The target is a cupin type-2 domain-containing protein from Pseudonocardia.

Target sequence: MRVVNLSAAEAFESPGHSGVAPRWVQGGPRTPVDRFTVVLSHYEPGGQAEPAAQPAETVYVILSGRLTFESEGDRVPAGPRDTVHFAKGEVRSVTNEGDGPADMLVIRATS

Starting minibinder sequence: HRFSEEEEVLMQQPILFLFNFGNPDAIKRHFRKLRAKAGPSAARIISVFLENFDELFGRVLEGASFREVLELFRRLVR

In silico complex, binder last:
Amino acid sequence: MRVVNLSAAEAFESPGHSGVAPRWVQGGPRTPVDRFTVVLSHYEPGGQAEPAAQPAETVYVILSGRLTFESEGDRVPAGPRDTVHFAKGEVRSVTNEGDGPADMLVIRATS
Amino acid sequence: HRFSEEEEVLMQQPILFLFNFGNPDAIKRHFRKLRAKAGPSAARIISVFLENFDELFGRVLEGASFREVLELFRRLVR
Repeated sequence: MRVVNLSAAEAFESPGHSGVAPRWVQGGPRTPVDRFTVVLSHYEPGGQAEPAAQPAETVYVILSGRLTFESEGDRVPAGPRDTVHFAKGEVRSVTNEGDGPADMLVIRATS
Repeated sequence: HRFSEEEEVLMQQPILFLFNFGNPDAIKRHFRKLRAKAGPSAARIISVFLENFDELFGRVLEGASFREVLELFRRLVR
């Protein structure tokens, strides 16, 4: 059993993101996992993830604030307790269009 | 052949990025920047990753697991 406090989670830099502060919750180099990683992503107002194909099946869980997800011409806002799913290879972008910060968990498969 | 705990941590990070980010050019650019600031051991590991990027990324695209790609990378670092 391993518990990670989100405030103590190990920070790293996200390529292809601006105004986004990610942390390894589970599945970072010091928190090994078998089948999926969990990242906490903090989005400042105007924070953005560029359009990119998902390298693995991905689930986003919104913890606070609001984030706008775009894929295949669909543009969908998500708020706390919403979940967003993408299959491997789906192209998505994410933007914090609000005036306050947003936090979400990013869960990705490792196989 | 045995790696130190620090080396094991250093080898995992670039492979985790292959599974967490979909833009190969952004990943490569990121690790080139990290290499420029790294000590000799980390810089060597990053260089092996960048030199073998197409093979490693190709394995991820073909559906290889994190453990399979990491083990391949470990062999390349040796």

All structures and binding effects described here are computed rather than measured, and they may be mistaken.

The first variant, A26G, ranks level with the starting design, which remains the reference. Ala26, in the binder's second helix, rests against Pro15 in a target loop. Glycine lacks the methyl group and only grazes that proline, so this small contact appears to contribute little.

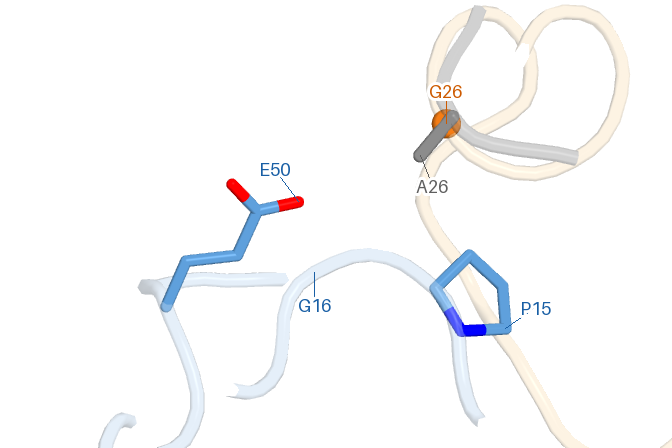
A26G beside target Pro15, Gly16 and Glu50, with the old side chain in gray, the new one in orange and the target's residues in blue. These views use one predicted model apiece and draw its polar contacts as dashes; a bond that most other predictions lack is treated as absent in the text.

The combination L16H/F17Y/L61Y is disfavored by the calculation and is set aside. In the reference, Leu16 of the binder's first helix lies against target Trp24, Gly28 and Pro29, and its neighbor Phe17 covers target Phe12 and Pro15. Leu61, in the third helix, only brushes target Lys88. The variant cannot be placed reliably on the target, so its new contacts are unknown. Added polarity on the nonpolar face of the first helix is a plausible cause, but the replacements cannot be judged separately here.

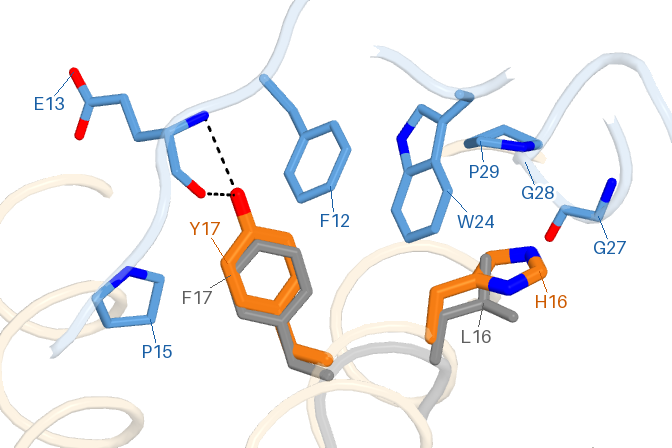
L16H and F17Y, shown with target Phe12, Pro15, Trp24 and the segment from Gly27 to Pro29.

With Q12R, predicted affinity increases, and this variant becomes the reference. Gln12, in the first helix, scarcely reaches target Pro29. Arginine lies along the proline and makes a hydrogen bond to its backbone. A long side chain with a donor at its tip suits proline, which offers a nonpolar ring and a carbonyl acceptor. Nearby, binder Gln13 also settles against Pro29, and binder Glu6 forms a salt bridge with target Arg30. The gain probably comes from a closer hold on this whole loop.

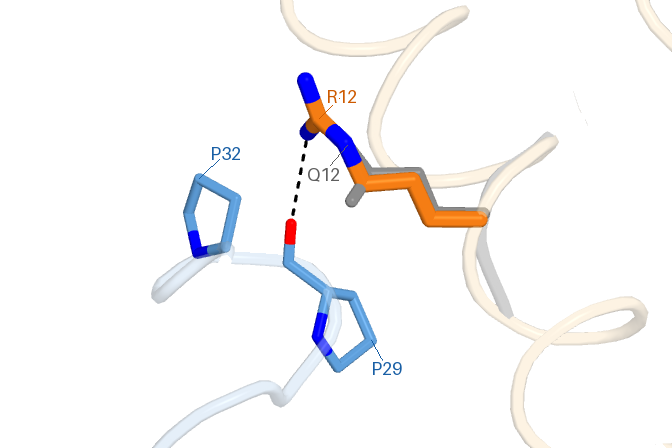
Q12R next to target Pro29 and Pro32.

G63R scores below the reference and is not kept. Position 63 lies in the loop after the binder's third helix, and both glycine and arginine make only glancing contact with target Lys88. The contacts therefore do not explain the loss. The loop may need the backbone freedom of glycine, or a positive charge may be unwelcome near the lysine.

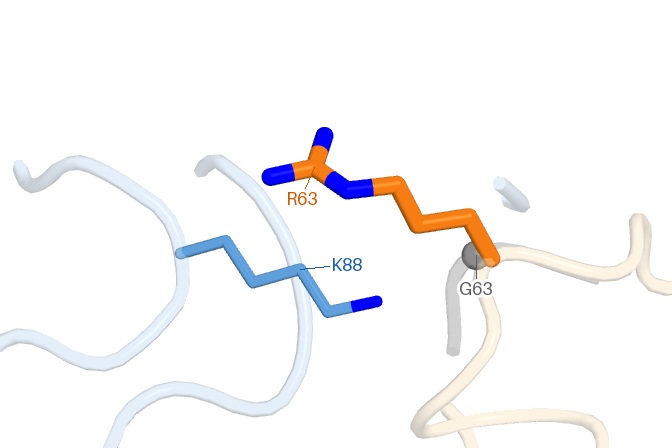
G63R in the neighborhood of target Lys88.

L16Q is predicted to be severely damaging, so leucine stays. In the reference, binder Leu16 fits against target Trp24 and the stretch formed by Gly27, Gly28 and Pro29. With glutamine, the calculation finds no dependable binding arrangement. An indole ring, exposed glycine backbone and a proline make a good seat for a hydrocarbon side chain, whereas an amide would have to give up water there, probably without adequate compensation. This single replacement marks Leu16 as a likely anchor and suggests that L16H contributed to the earlier loss.

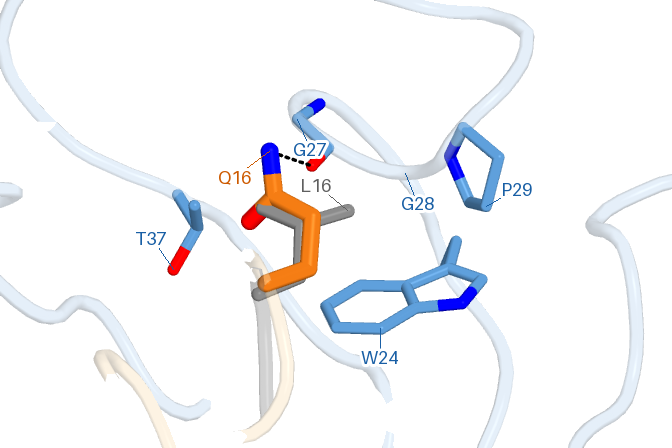
L16Q among target Trp24, Gly27, Gly28, Pro29 and Thr37.

F17Y/F21L/R67K ranks far worse than the reference, and none of its replacements is retained. Binder Tyr17 keeps the contacts with target Phe12 and Pro15, trading the one with Trp24 for a hydrogen bond to the backbone of target Glu13. Phe21, in the loop after the binder's first helix, spans target Phe12, Ser14, Pro15 and His17, but leucine reaches only Pro15. In the fourth helix, Lys67 does not sustain the salt bridge that Arg67 makes with target Asp34.

Elsewhere, binder Asn23 loses its hydrogen bond to target Glu50, while binder Asn20 gains one to target Arg108. The reduced packing at position 21 and the missing salt bridge are both reasonable suspects, though neither is isolated.

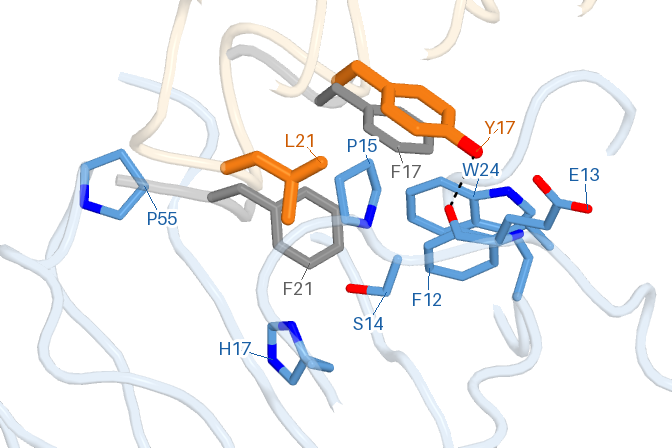
F21L and F17Y against target Phe12, Glu13, Ser14, Pro15, His17 and Trp24.

The calculation favors F66L, which is carried forward as the new reference. Residue 66, near the start of the binder's fourth helix, leans on target Thr110 and forms a backbone-to-backbone hydrogen bond with it. Phenylalanine and leucine both make these interactions, so the contacts give no direct reason for the gain. The smaller side chain may simply fit more comfortably while remaining nonpolar.

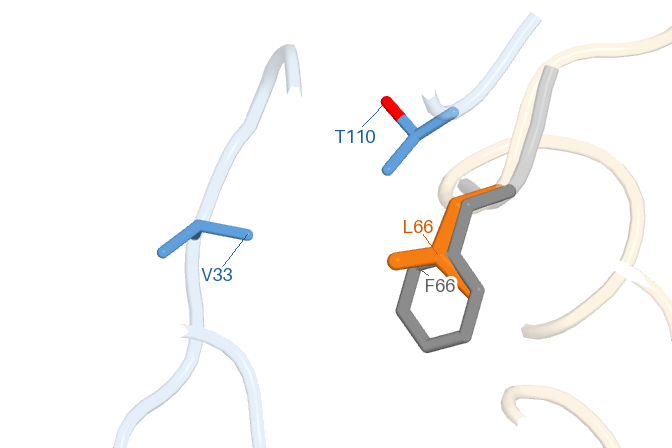
F66L alongside target Val33 and Thr110.

Predicted affinity decreases with G22D, and glycine is retained. Gly22, in the loop between the binder's first and second helices, lightly touches target Ala53 and Pro55. Aspartate adds packing against target Ala52 and Ala53 and a hydrogen bond to the Ala53 backbone, and binder Asn20 gains a bond to target Arg108. However, binder Phe21 leaves target His17, binder Asn23 loses its bond to target Glu50, and the backbone of binder Val60 releases target Lys88. The new side chain seems to win local contacts at the cost of unsettling its neighbors.

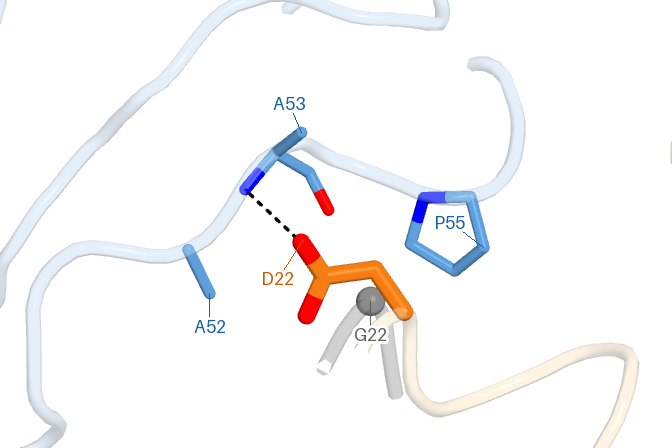
G22D with target Ala52, Ala53 and Pro55.

E6D leaves the ranking essentially unchanged and is not adopted. Glu6, early in the binder's first helix, has no persistent target contact in the current reference, and neither does aspartate. The salt bridge to target Arg30 seen earlier is apparently not a stable feature, which would explain why shortening the acid matters so little.

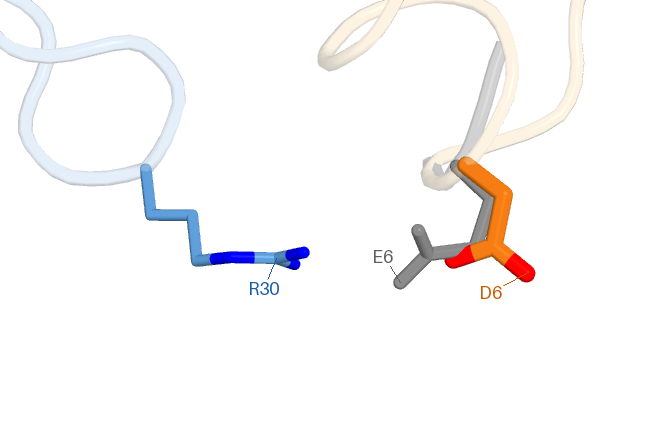
E6D near target Arg30.

On its own, F17Y is predicted to be tolerated without benefit, and the reference keeps phenylalanine. The tyrosine ring still lies on target Phe12 and Pro15. It gains a hydrogen bond to the backbone of target Glu13 and gives up contact with target Trp24, an exchange that appears roughly even. The losses in the earlier combinations containing F17Y therefore probably arise from the accompanying replacements.

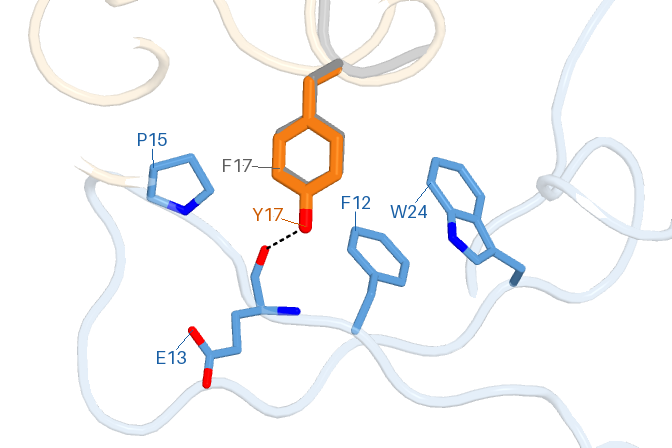
F17Y, shown with target Phe12, Glu13, Pro15 and Trp24.

N20Q/A26L/K33R scores about the same as the reference and does not displace it. Asn20, at the end of the binder's first helix, packs against target Trp24 and hydrogen-bonds to target Thr37, while its backbone bonds to target Arg108. Glutamine preserves this network and adds a side-chain bond to Arg108. In the second helix, Leu26 rests on target Pro15, which alanine barely meets in this reference, and Arg33 forms a salt bridge with target Glu13, which lysine hardly reaches. Binder Asn23, however, loses its bond to target Glu50. The additions may be offset by that loss, or may be worth little on a surface where water competes.

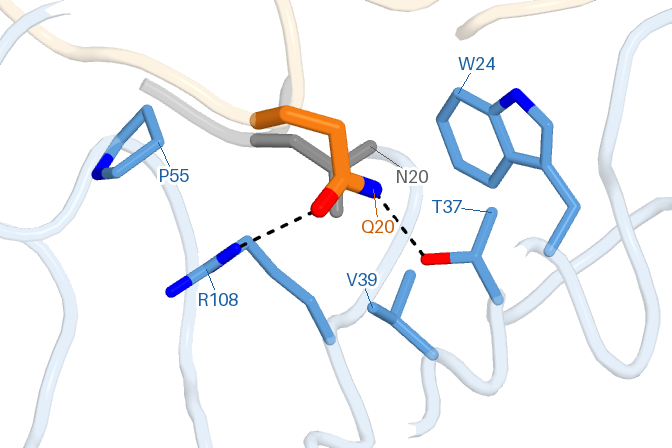
N20Q surrounded by target Trp24, Thr37, Val39, Pro55 and Arg108.

L66Q is strongly disfavored by the calculation, and Leu66 is kept. Glutamine maintains both the packing and the backbone hydrogen bond with target Thr110, but changes appear farther away. Binder Asn20 gains a bond to target Arg108 and loses the one to target Thr37, and binder Val60 loses its backbone bond to target Lys88. Taken together, phenylalanine, leucine and glutamine suggest that position 66 needs a nonpolar side chain, perhaps to support the binder's own fold as well as the interface.

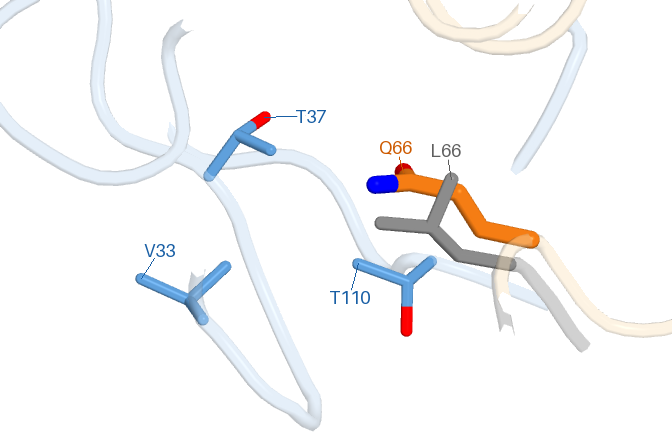
L66Q with target Val33, Thr37 and Thr110.

For L16I/F19D/L61W, predicted affinity falls sharply, and the reference stands. Binder Ile16 keeps contact with target Trp24, Gly28 and Pro29 but misses Gly27. Asp19, in the first helix, still touches target Thr110 as phenylalanine does, and adds hydrogen bonds to target Ser111. Binder Trp61 spreads onto target Gln54 and Pro55, and its backbone bonds to target Lys88.

Binder Asn20 and Ala64 also gain bonds, to target Arg108 and Ser111 respectively. Against these gains, binder Val60 loses its backbone bond to Lys88, and binder Leu66 loses its backbone pairing with Thr110. Exchanging an aromatic ring for a charge at position 19 may be costly and may disturb that pairing, although any of the replacements could contribute.

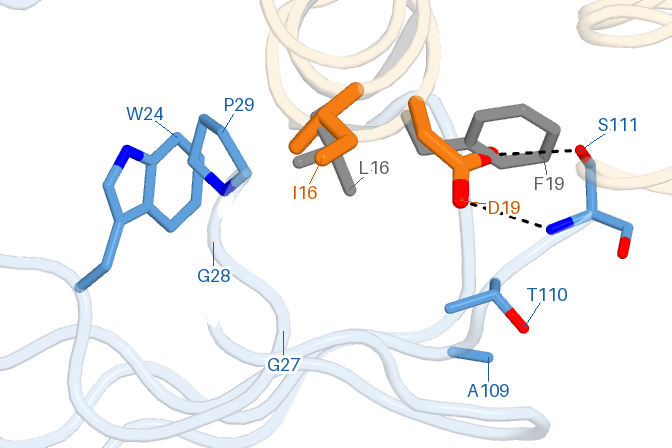
L16I and F19D facing target Trp24, the segment from Gly27 to Pro29, Thr110 and Ser111.

F19I ranks worse than the reference and is dropped. Isoleucine contacts target Thr110 just as phenylalanine does. Binder Asn20 gains a bond to target Arg108, but the backbone bond from binder Val60 to target Lys88 disappears. Being nonpolar is apparently not enough at position 19. The larger, flat ring may fill the space better and help hold the surrounding parts of the binder in place.

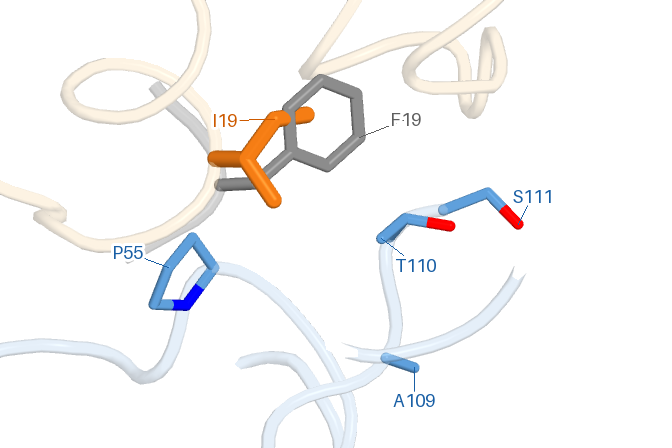
F19I beside target Pro55, Ala109, Thr110 and Ser111.

Q13E/F21Y/A64S is predicted to be advantageous and takes over as the reference. Binder Glu13 lies on target Pro29 as glutamine did, and Ser64, in the loop before the fourth helix, makes the same faint contact with target Thr110 and Ser111 as alanine. The clearest difference is at binder Tyr21, which preserves the packing on target Phe12, Ser14, Pro15 and His17 and adds a hydrogen bond to Ser14. In addition, the backbone of binder Leu61 bonds to target Lys88, and binder Ser65 packs against Ser111. A ring bearing a hydroxyl is a natural match for the partly polar patch around position 21, but the credit belongs to the combination.

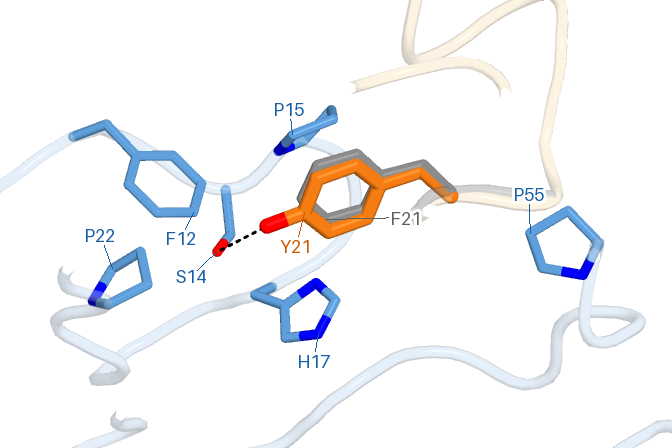
F21Y against target Phe12, Ser14, Pro15, His17, Pro22 and Pro55.

N20Q alone is neutral in the calculation, so asparagine stays. Binder Gln20 again keeps the contacts with target Trp24, Thr37 and Arg108 and adds a side-chain bond to the arginine. Binder His30 gains contact with target Pro15, while binder Ser65 slips off target Ser111. Either amide seems able to serve this site, and the extra bond brings no evident advantage.

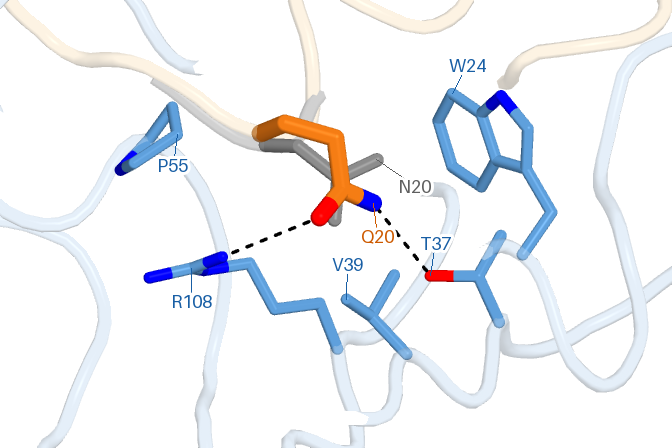
N20Q with target Trp24, Thr37, Val39, Pro55 and Arg108.

F17Y/N20Q/E62S ranks on a par with the reference, which is again retained. Binder Tyr17 exchanges contact with target Trp24 for the bond to the backbone of target Glu13, and binder Gln20 adds its bond to target Arg108. Position 62, in the third helix, has no lasting contact as either glutamate or serine, and binder Ser65 loses its contact with target Ser111. F17Y and N20Q, each neutral alone, show no sign of reinforcing one another.

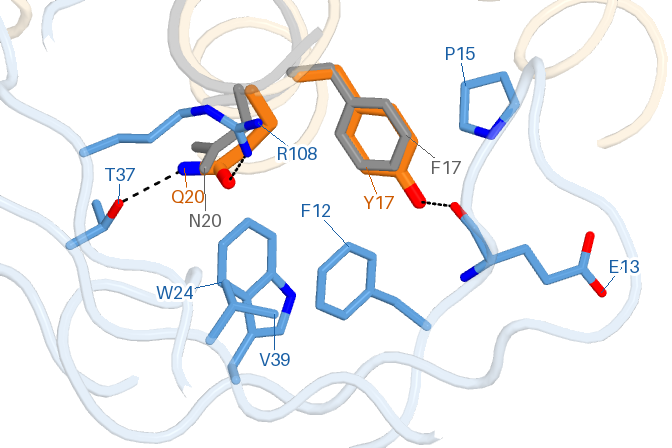
N20Q and F17Y among target Phe12, Glu13, Pro15, Trp24, Thr37 and Arg108.

The best design overall carries Q12R/Q13E/F21Y/A64S/F66L. It ranks far better than the starting design, and its interface is predicted with confidence.

Final minibinder sequence: HRFSEEEEVLMREPILFLFNYGNPDAIKRHFRKLRAKAGPSAARIISVFLENFDELFGRVLEGSSLREVLELFRRLVR

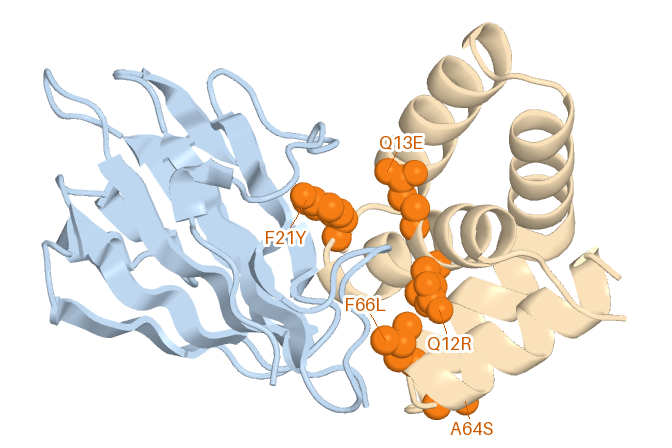
The final complex, with the target in pale blue, the binder in pale orange and the side chains that differ from the start as orange spheres.

The predictions favor a binder with a nonpolar center and well-placed hydrogen bonds around it. Binder position 16 is best served by leucine against target Trp24 and the loop from Gly27 to Pro29, with arginine at position 12 gripping Pro29. Aromatic rings at binder positions 17 and 21 cover the target loop around Phe12 and Pro15. Phenylalanine and tyrosine do equally well at 17, and tyrosine at 21 is part of the best combination. Binder position 20 accepts either amide between target Trp24, Thr37 and Arg108. At target Thr110, the calculation prefers binder Phe19 and Leu66, with the backbone of residue 66 paired to the threonine. The best design also retains the links from binder Asn23 to target Glu50, from Arg67 to target Asp34, and from the backbone of Val60 to target Lys88.

The predictions argue against polar side chains at binder positions 16 and 66, against giving up the ring at 19, and against charged replacements of Gly22 and Gly63. Positions 6, 26 and 62 appear more forgiving. A new hydrogen bond or salt bridge does not in itself raise predicted affinity, especially when established contacts are lost along with it.